# A helical minibinder against a C39 family peptidase

The starting design is an 85-residue helical minibinder that lays its second, third and fourth helices across an acidic surface of a C39 family peptidase from Chloroflexota. All structures and binding effects described here are predicted by computation, and none has been measured in the lab.

Target sequence, possibly a single domain of the protein: MTLLNVLHWKQRQPADCLAACSAMVLQYLQVPFQYETLVELLETKFYGAAFSKIRKLETLGLHVSVGDWGGVQTLAQHLPTGLPILANVNTKELPYWNREASHVVLVIGLEANSIVVHDPAFDEMPKYIALQEFLLAWDEQYQQYGVIGLDQIEG

Starting binder sequence: MIKLLQKFFKKYPINRKRFRALQETAEKNGIPISADNIRKLIMIAKDPDRYIKHHGKKKTNELLKKQGKKLLKALKIAIIEGKLQ

The predicted pose of the binder on its target:
Amino acid sequence: MTLLNVLHWKQRQPADCLAACSAMVLQYLQVPFQYETLVELLETKFYGAAFSKIRKLETLGLHVSVGDWGGVQTLAQHLPTGLPILANVNTKELPYWNREASHVVLVIGLEANSIVVHDPAFDEMPKYIALQEFLLAWDEQYQQYGVIGLDQIEG
Amino acid sequence: MIKLLQKFFKKYPINRKRFRALQETAEKNGIPISADNIRKLIMIAKDPDRYIKHHGKKKTNELLKKQGKKLLKALKIAIIEGKLQ
């Protein structure tokens, strides 16, 4: 069981979910930022930002991993090292949503049968989601994920 | 097998309620298929070329051989019992 101490950040606009999740990670890593700069850096449009734009955070000197076909193993690999995971999901399969959207949430915890997320669209956080329901939502977006870290740790 | 699964999911598009119904139906009827394997078969049905590109044809065919009939059995029972409405 892993749960990271990430402070929640509410998105300022519906299109900002990627920027808001990025802000939560940068705040957690103690990297200074301006929210509006993140929105611009990620090339956020009125309809959102492409998930792959998270790579633009590399220009801030951060290490960014982006992939698809993630899974419980991906979460179990990164969370114990202190790194939250950005996940691209379809909200139709999230029990606390009332409409369908392509959306980004931040995975901050993993339990035996639950995923713990911060969702930037809501104020009441964190959300505990049944593992199989989260995985179904994540499947809808081909299990796209992102991990942002500091590039200063040598193994 | 893929085309048959695609026909079922075209009529019964997957969502949380139907996924839970399939899982419960499999459990109640002693069908040995895990939730993870149900999701994998759904993803194969959704986009088989993309699944094969990432996981390989051999692994995909093995999964279909081992698990496909189990999912079809659960689907048929769930439909007969009205659980996919």

On the binder's helix 2, Arg16 and Arg20 pair with target Glu133, while Phe19 rests against target Leu136. Helix 3 follows the same target helix, with binder Arg39 and Lys46 forming salt bridges to Asp139 and Glu140, respectively. On helix 4, Arg50, Tyr51, His54 and His55 gather around Trp69 in a target loop.

## Around the target's Glu140 and Asp68

The K46I mutant is expected to be a much weaker binder than the starting design. Binder Lys46 forms a salt bridge with target Glu140 and a hydrogen bond to its backbone. An isoleucine side chain can do neither, which may be why the mutant cannot be placed reliably on the target. Lysine stays.

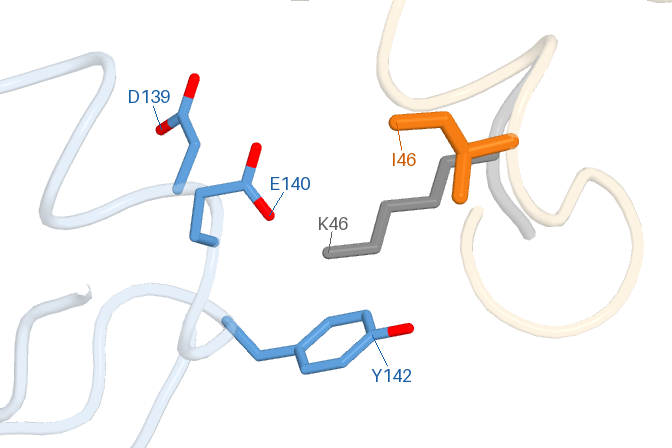
K46I laid onto the earlier design's pose, with the old side chain in gray, the new one in orange and target Asp139, Glu140 and Tyr142 in blue. Each close-up shows one of several predicted models, with close polar atoms joined by dashes; the text follows the consensus of the predictions, so the two can differ.

R50L, on helix 4, is predicted to diminish binding sharply. Binder Arg50 pairs its charge with target Asp68 while lying against Trp69 and Tyr142. Leucine offers a nonpolar surface without the charge or reach, and no dependable bound arrangement emerges, so the swap is dropped.

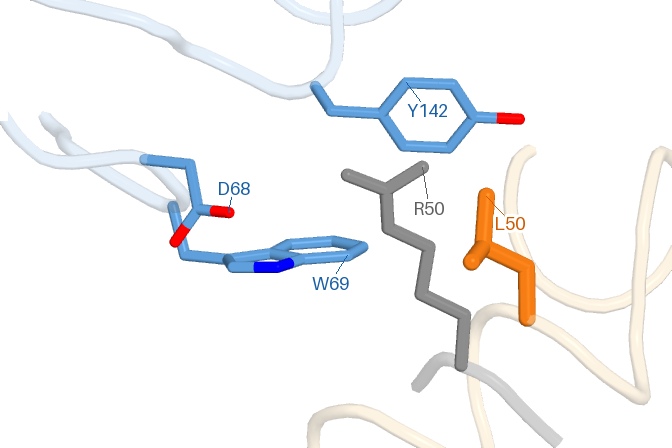
R50L beside target Asp68, Trp69 and Tyr142.

I42R, on helix 3, is predicted to boost binding greatly. Binder Ile42 has no consistent contact with the target, whereas arginine reaches target Glu140 and forms a salt bridge. Binder Lys46 loses its hydrogen bond to that residue's backbone, but an extra positive charge facing this acidic stretch seems to more than compensate. This mutant becomes the best design so far.

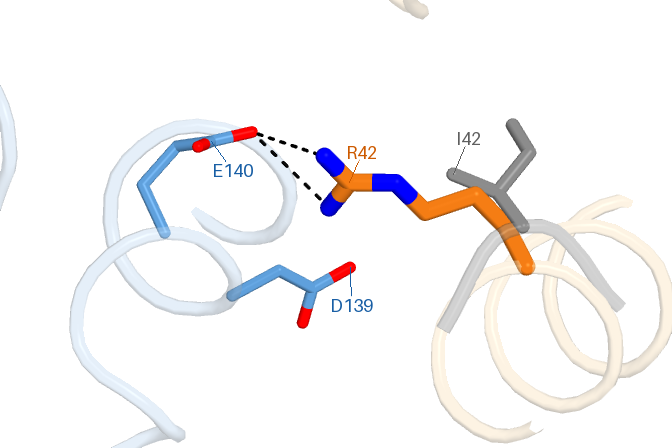
I42R with target Asp139 and Glu140.

With Arg42 in place, R50V is expected to hurt binding. Valine still touches target Trp69 and Tyr142, but the salt bridge to Asp68 is gone. Elsewhere, binder Asp47 stops resting against Tyr142 and binder Asp36 gains a hydrogen bond to target Gln132. Nonpolar contact alone appears insufficient at position 50, and arginine stays.

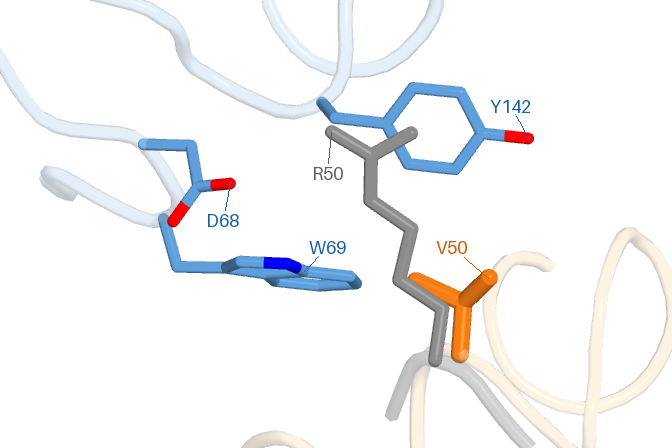
R50V next to target Asp68, Trp69 and Tyr142.

## The target helix from Glu133 to Asp139

The mutant combining R20N, R39D and D47K is expected to be a far weaker binder than the best design so far. Before the swaps, binder Arg20 pairs with target Glu133, Arg39 pairs with target Asp139 and covers Leu135 and Leu136, and the binder's loop residue Asp47 hydrogen-bonds to target Tyr142. Afterwards, the binder's position is too uncertain to read contacts from. Putting Asp39 opposite a carboxylate is a plausible problem, though the swaps cannot be judged separately. None is kept.

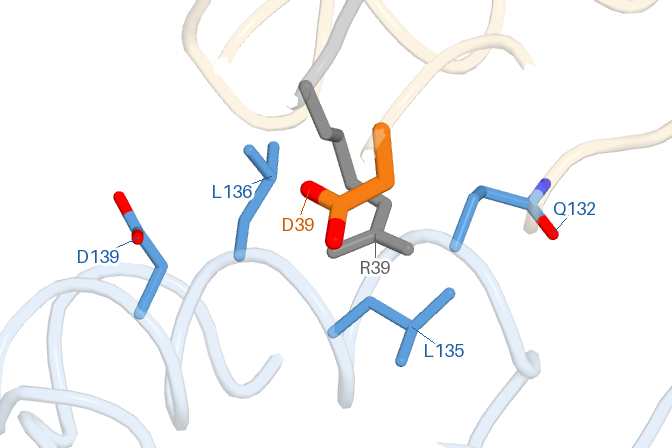
R39D with target Gln132, Leu135, Leu136 and Asp139.

Together, R39F, M43Q and R50L are predicted to diminish binding severely. Binder Phe39 touches target Leu135, Asp139 and Gln143 but cannot form arginine's salt bridge. Gln43 trades methionine's packing against target Trp69, Asp139 and Tyr142 for hydrogen bonds to Asp139 and Gln143, and Leu50 retains only Trp69. Binder Arg42 and Lys46 also switch from target Glu140 to Asp139, suggesting a shifted interface. R50L was already damaging alone, so this says little about the other two swaps, and the set is discarded.

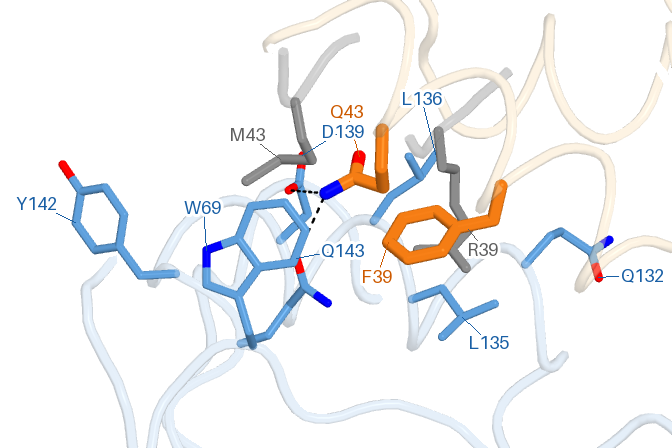
R39F and M43Q among target residues including Trp69, Leu135, Asp139, Tyr142 and Gln143.

## Trp69, Gln132 and the target surface between them

H55F, on helix 4, is expected to help binding. Both histidine and phenylalanine sit against target Trp69, so a change of partners does not explain the gain. A larger, less polar ring may simply suit the indole better. Phe55 joins Arg42 in the best design so far.

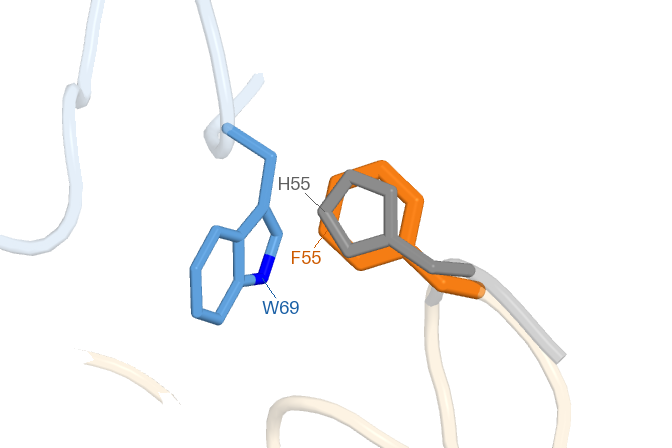
H55F against target Trp69.

A35D is predicted to leave binding about the same. This helix 3 position touches target Gln132 with either side chain, and the new carboxylate finds no charged partner. Binder Arg39 loses contact with target Leu136 at no evident net cost. Alanine is retained.

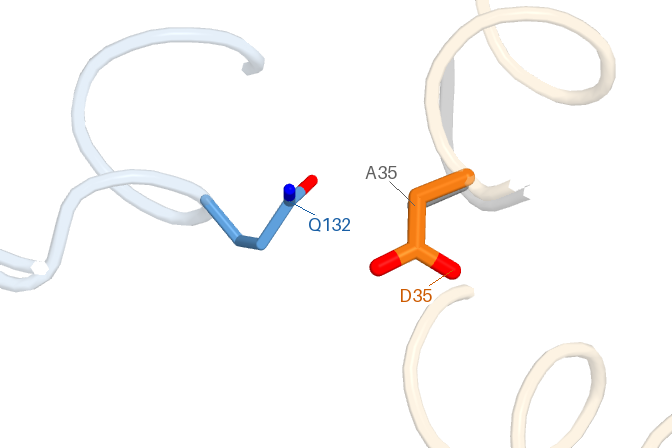
A35D beside target Gln132.

With R50I, the design is expected to be a much weaker binder. Isoleucine keeps contact with target Trp69 but loses Asp68 and Tyr142, and binder Asp47 no longer lies against Tyr142. Leucine, valine and isoleucine all fall short here, which points to a need for arginine's charge and length. Arg50 stays.

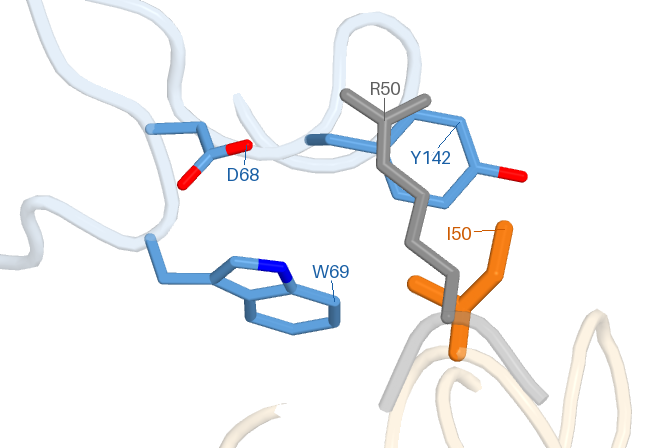
R50I with target Asp68, Trp69 and Tyr142.

The K46M swap is predicted to diminish binding. In the best design so far, binder Lys46 pairs with target Glu140 and leans on Tyr142, while methionine holds no lasting contact. Binder Asp47 also loses its hydrogen bond to Tyr142, and Arg39 its contact with target Leu136. Methionine is nearly as long as lysine, so the missing charge is the likely cause, as with K46I. The swap is not kept.

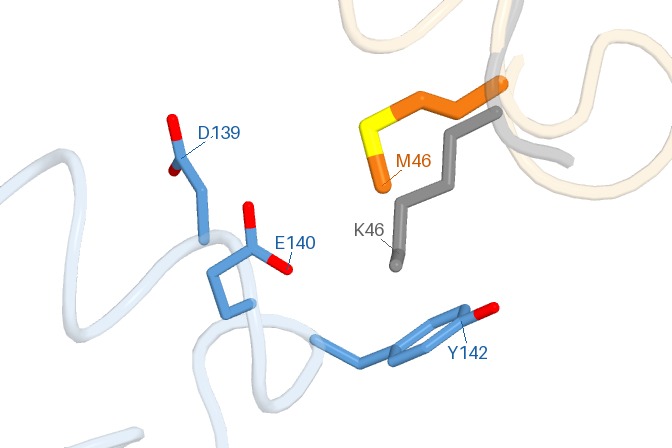
K46M near target Asp139, Glu140 and Tyr142.

## Binder helices 2 and 3 along the target helix

F9L, R20Y and K57E together are predicted to boost binding. Binder positions 9 (helix 1) and 57 (helix 5) make no regular contact with the target before or after. Arg20 no longer holds target Glu133 steadily in the best design so far, whereas Tyr20 lies against it and hydrogen-bonds to it. Binder Arg16 gives up its salt bridge to Glu133, but Arg42 adds one to target Asp139, along with packing against Leu136 and a hydrogen bond to its backbone. Tyr20 is a tempting explanation, yet no mutant isolates it. All three swaps are carried forward.

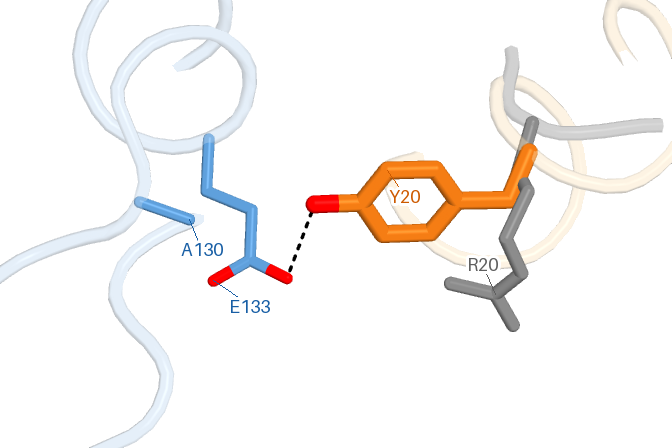
R20Y with target Ala130 and Glu133.

F19Y is expected to make little difference to binding. Either ring on helix 2 rests against target Gln132 and Leu136, and the added hydroxyl makes no hydrogen bond to the target. Other contacts shift: binder Gln23, for example, gains a hydrogen bond to Gln132, while Arg50 loses touch with target Trp69. Phe19 remains.

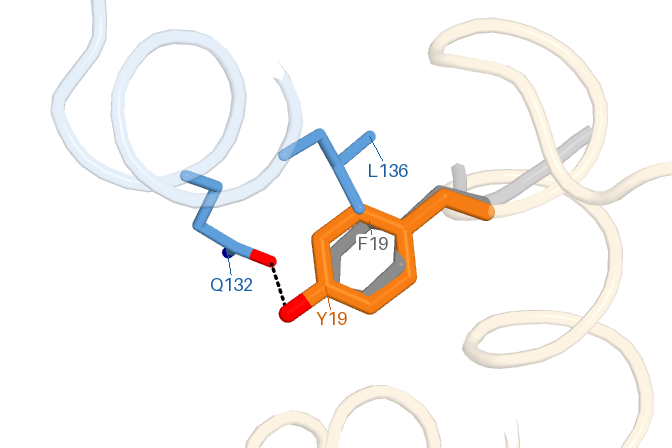
F19Y against target Gln132 and Leu136.

On helix 3, M43D is expected to hurt binding. Binder Met43 fits among target Trp69, Asp139 and Tyr142. Aspartate gives up that packing and brings a negative charge close to Asp139, and binder Asp47 loses its hold on Tyr142. New hydrogen bonds from Asp43 and Arg50 to target Gln143, and from Arg50 to the Tyr142 backbone, apparently do not cover the loss. Methionine stays.

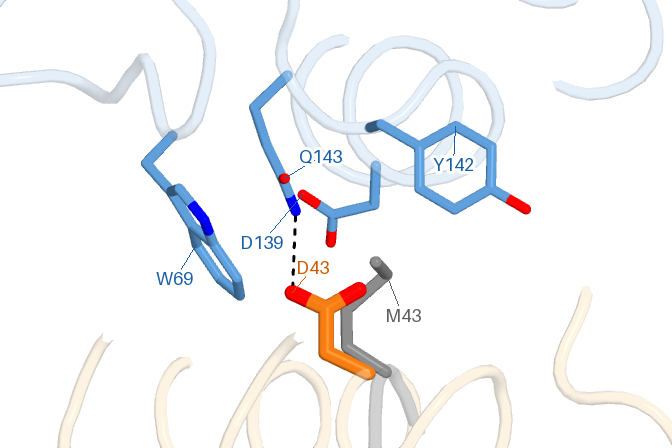
M43D among target Trp69, Asp139, Tyr142 and Gln143.

Predicted binding is essentially unchanged by R16Y. Like arginine, tyrosine at this helix 2 position touches target Glu93, Pro95 and Glu133, and the hydrogen bond from its backbone to Glu93 persists. Those contacts need no positive charge, which may explain the tolerance. Binder Arg42 gains a salt bridge to Glu93 without a clear benefit, and the swap is not adopted.

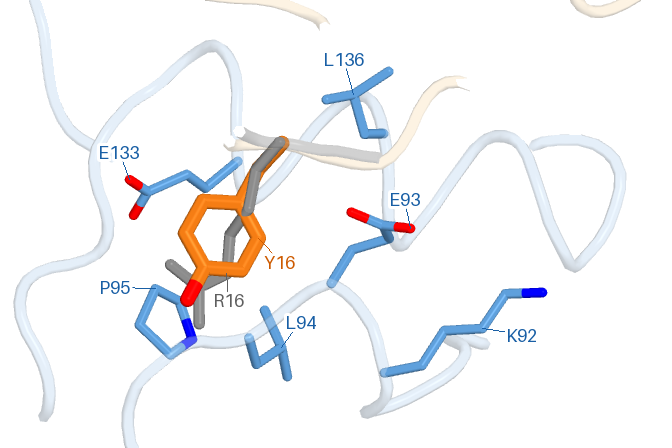
R16Y beside target residues including Glu93, Pro95 and Glu133.

## The binder's loop and helix 4 beside Tyr142

D47P is predicted to diminish binding drastically. Binder Asp47, in the loop between helices 3 and 4, rests against target Tyr142 and hydrogen-bonds to it. Proline lacks a polar side chain and restricts the backbone, so it could also disturb how the flanking helices sit. The mutant has no trustworthy placement on the target and is set aside.

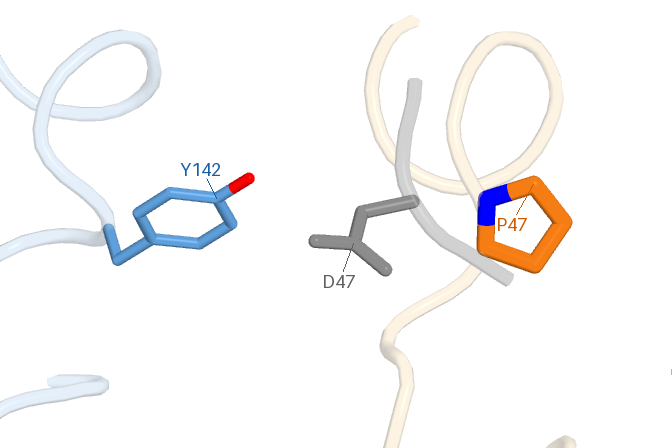
D47P laid onto the earlier design's pose, next to target Tyr142.

Combining F19H, R50I and H54M is expected to give a much weaker binder. The swaps replace the binder ring that meets target Gln132 and Leu136, the arginine paired with target Asp68, and a histidine bordering target Trp69. The resulting complex is too uncertain to show new contacts. R50I could account for the drop, given its effect alone, so the other swaps remain unresolved. None is retained.

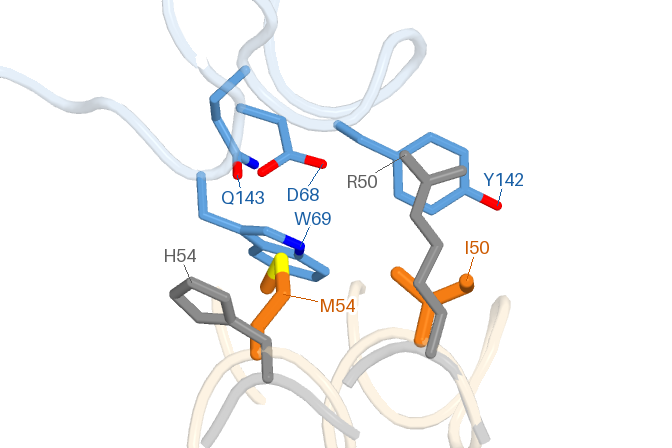
R50I and H54M laid onto the earlier design's pose, with target Asp68, Trp69, Tyr142 and Gln143.

## The interface as a whole

The best design overall carries F9L, R20Y, I42R, H55F and K57E. It is expected to be a much stronger binder than the starting design, and its interface is modelled with confidence.

Final binder sequence: MIKLLQKFLKKYPINRKRFYALQETAEKNGIPISADNIRKLRMIAKDPDRYIKHFGEKKTNELLKKQGKKLLKALKIAIIEGKLQ

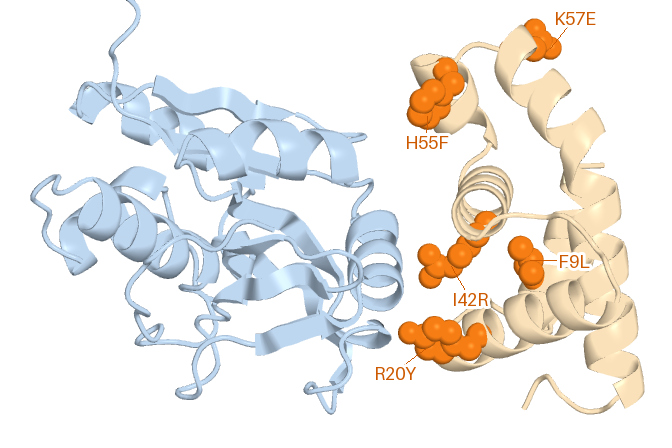
The final complex, with the target in pale blue, the binder in pale orange and the side chains that differ from the start as orange spheres.

The predictions favor long, positively charged binder side chains opposite the target's carboxylates: Arg42 at Asp139 and Glu140, Lys46 at Glu140, and Arg50 at Asp68. Arg39 at Asp139 fits this pattern, although it is only ever changed alongside other residues. They also favor nonpolar and aromatic packing around target Trp69, from binder Met43 and Phe55 with Tyr51 and His54 alongside, and keeping binder Asp47 against target Tyr142.

Helix 2 looks more tolerant, accepting arginine or tyrosine at 16 and phenylalanine or tyrosine at 19, while Tyr20 is supported only as part of a group of swaps. The predictions argue against aliphatic replacements for binder Lys46 or Arg50, a negative charge beside target Asp139, and proline at binder position 47.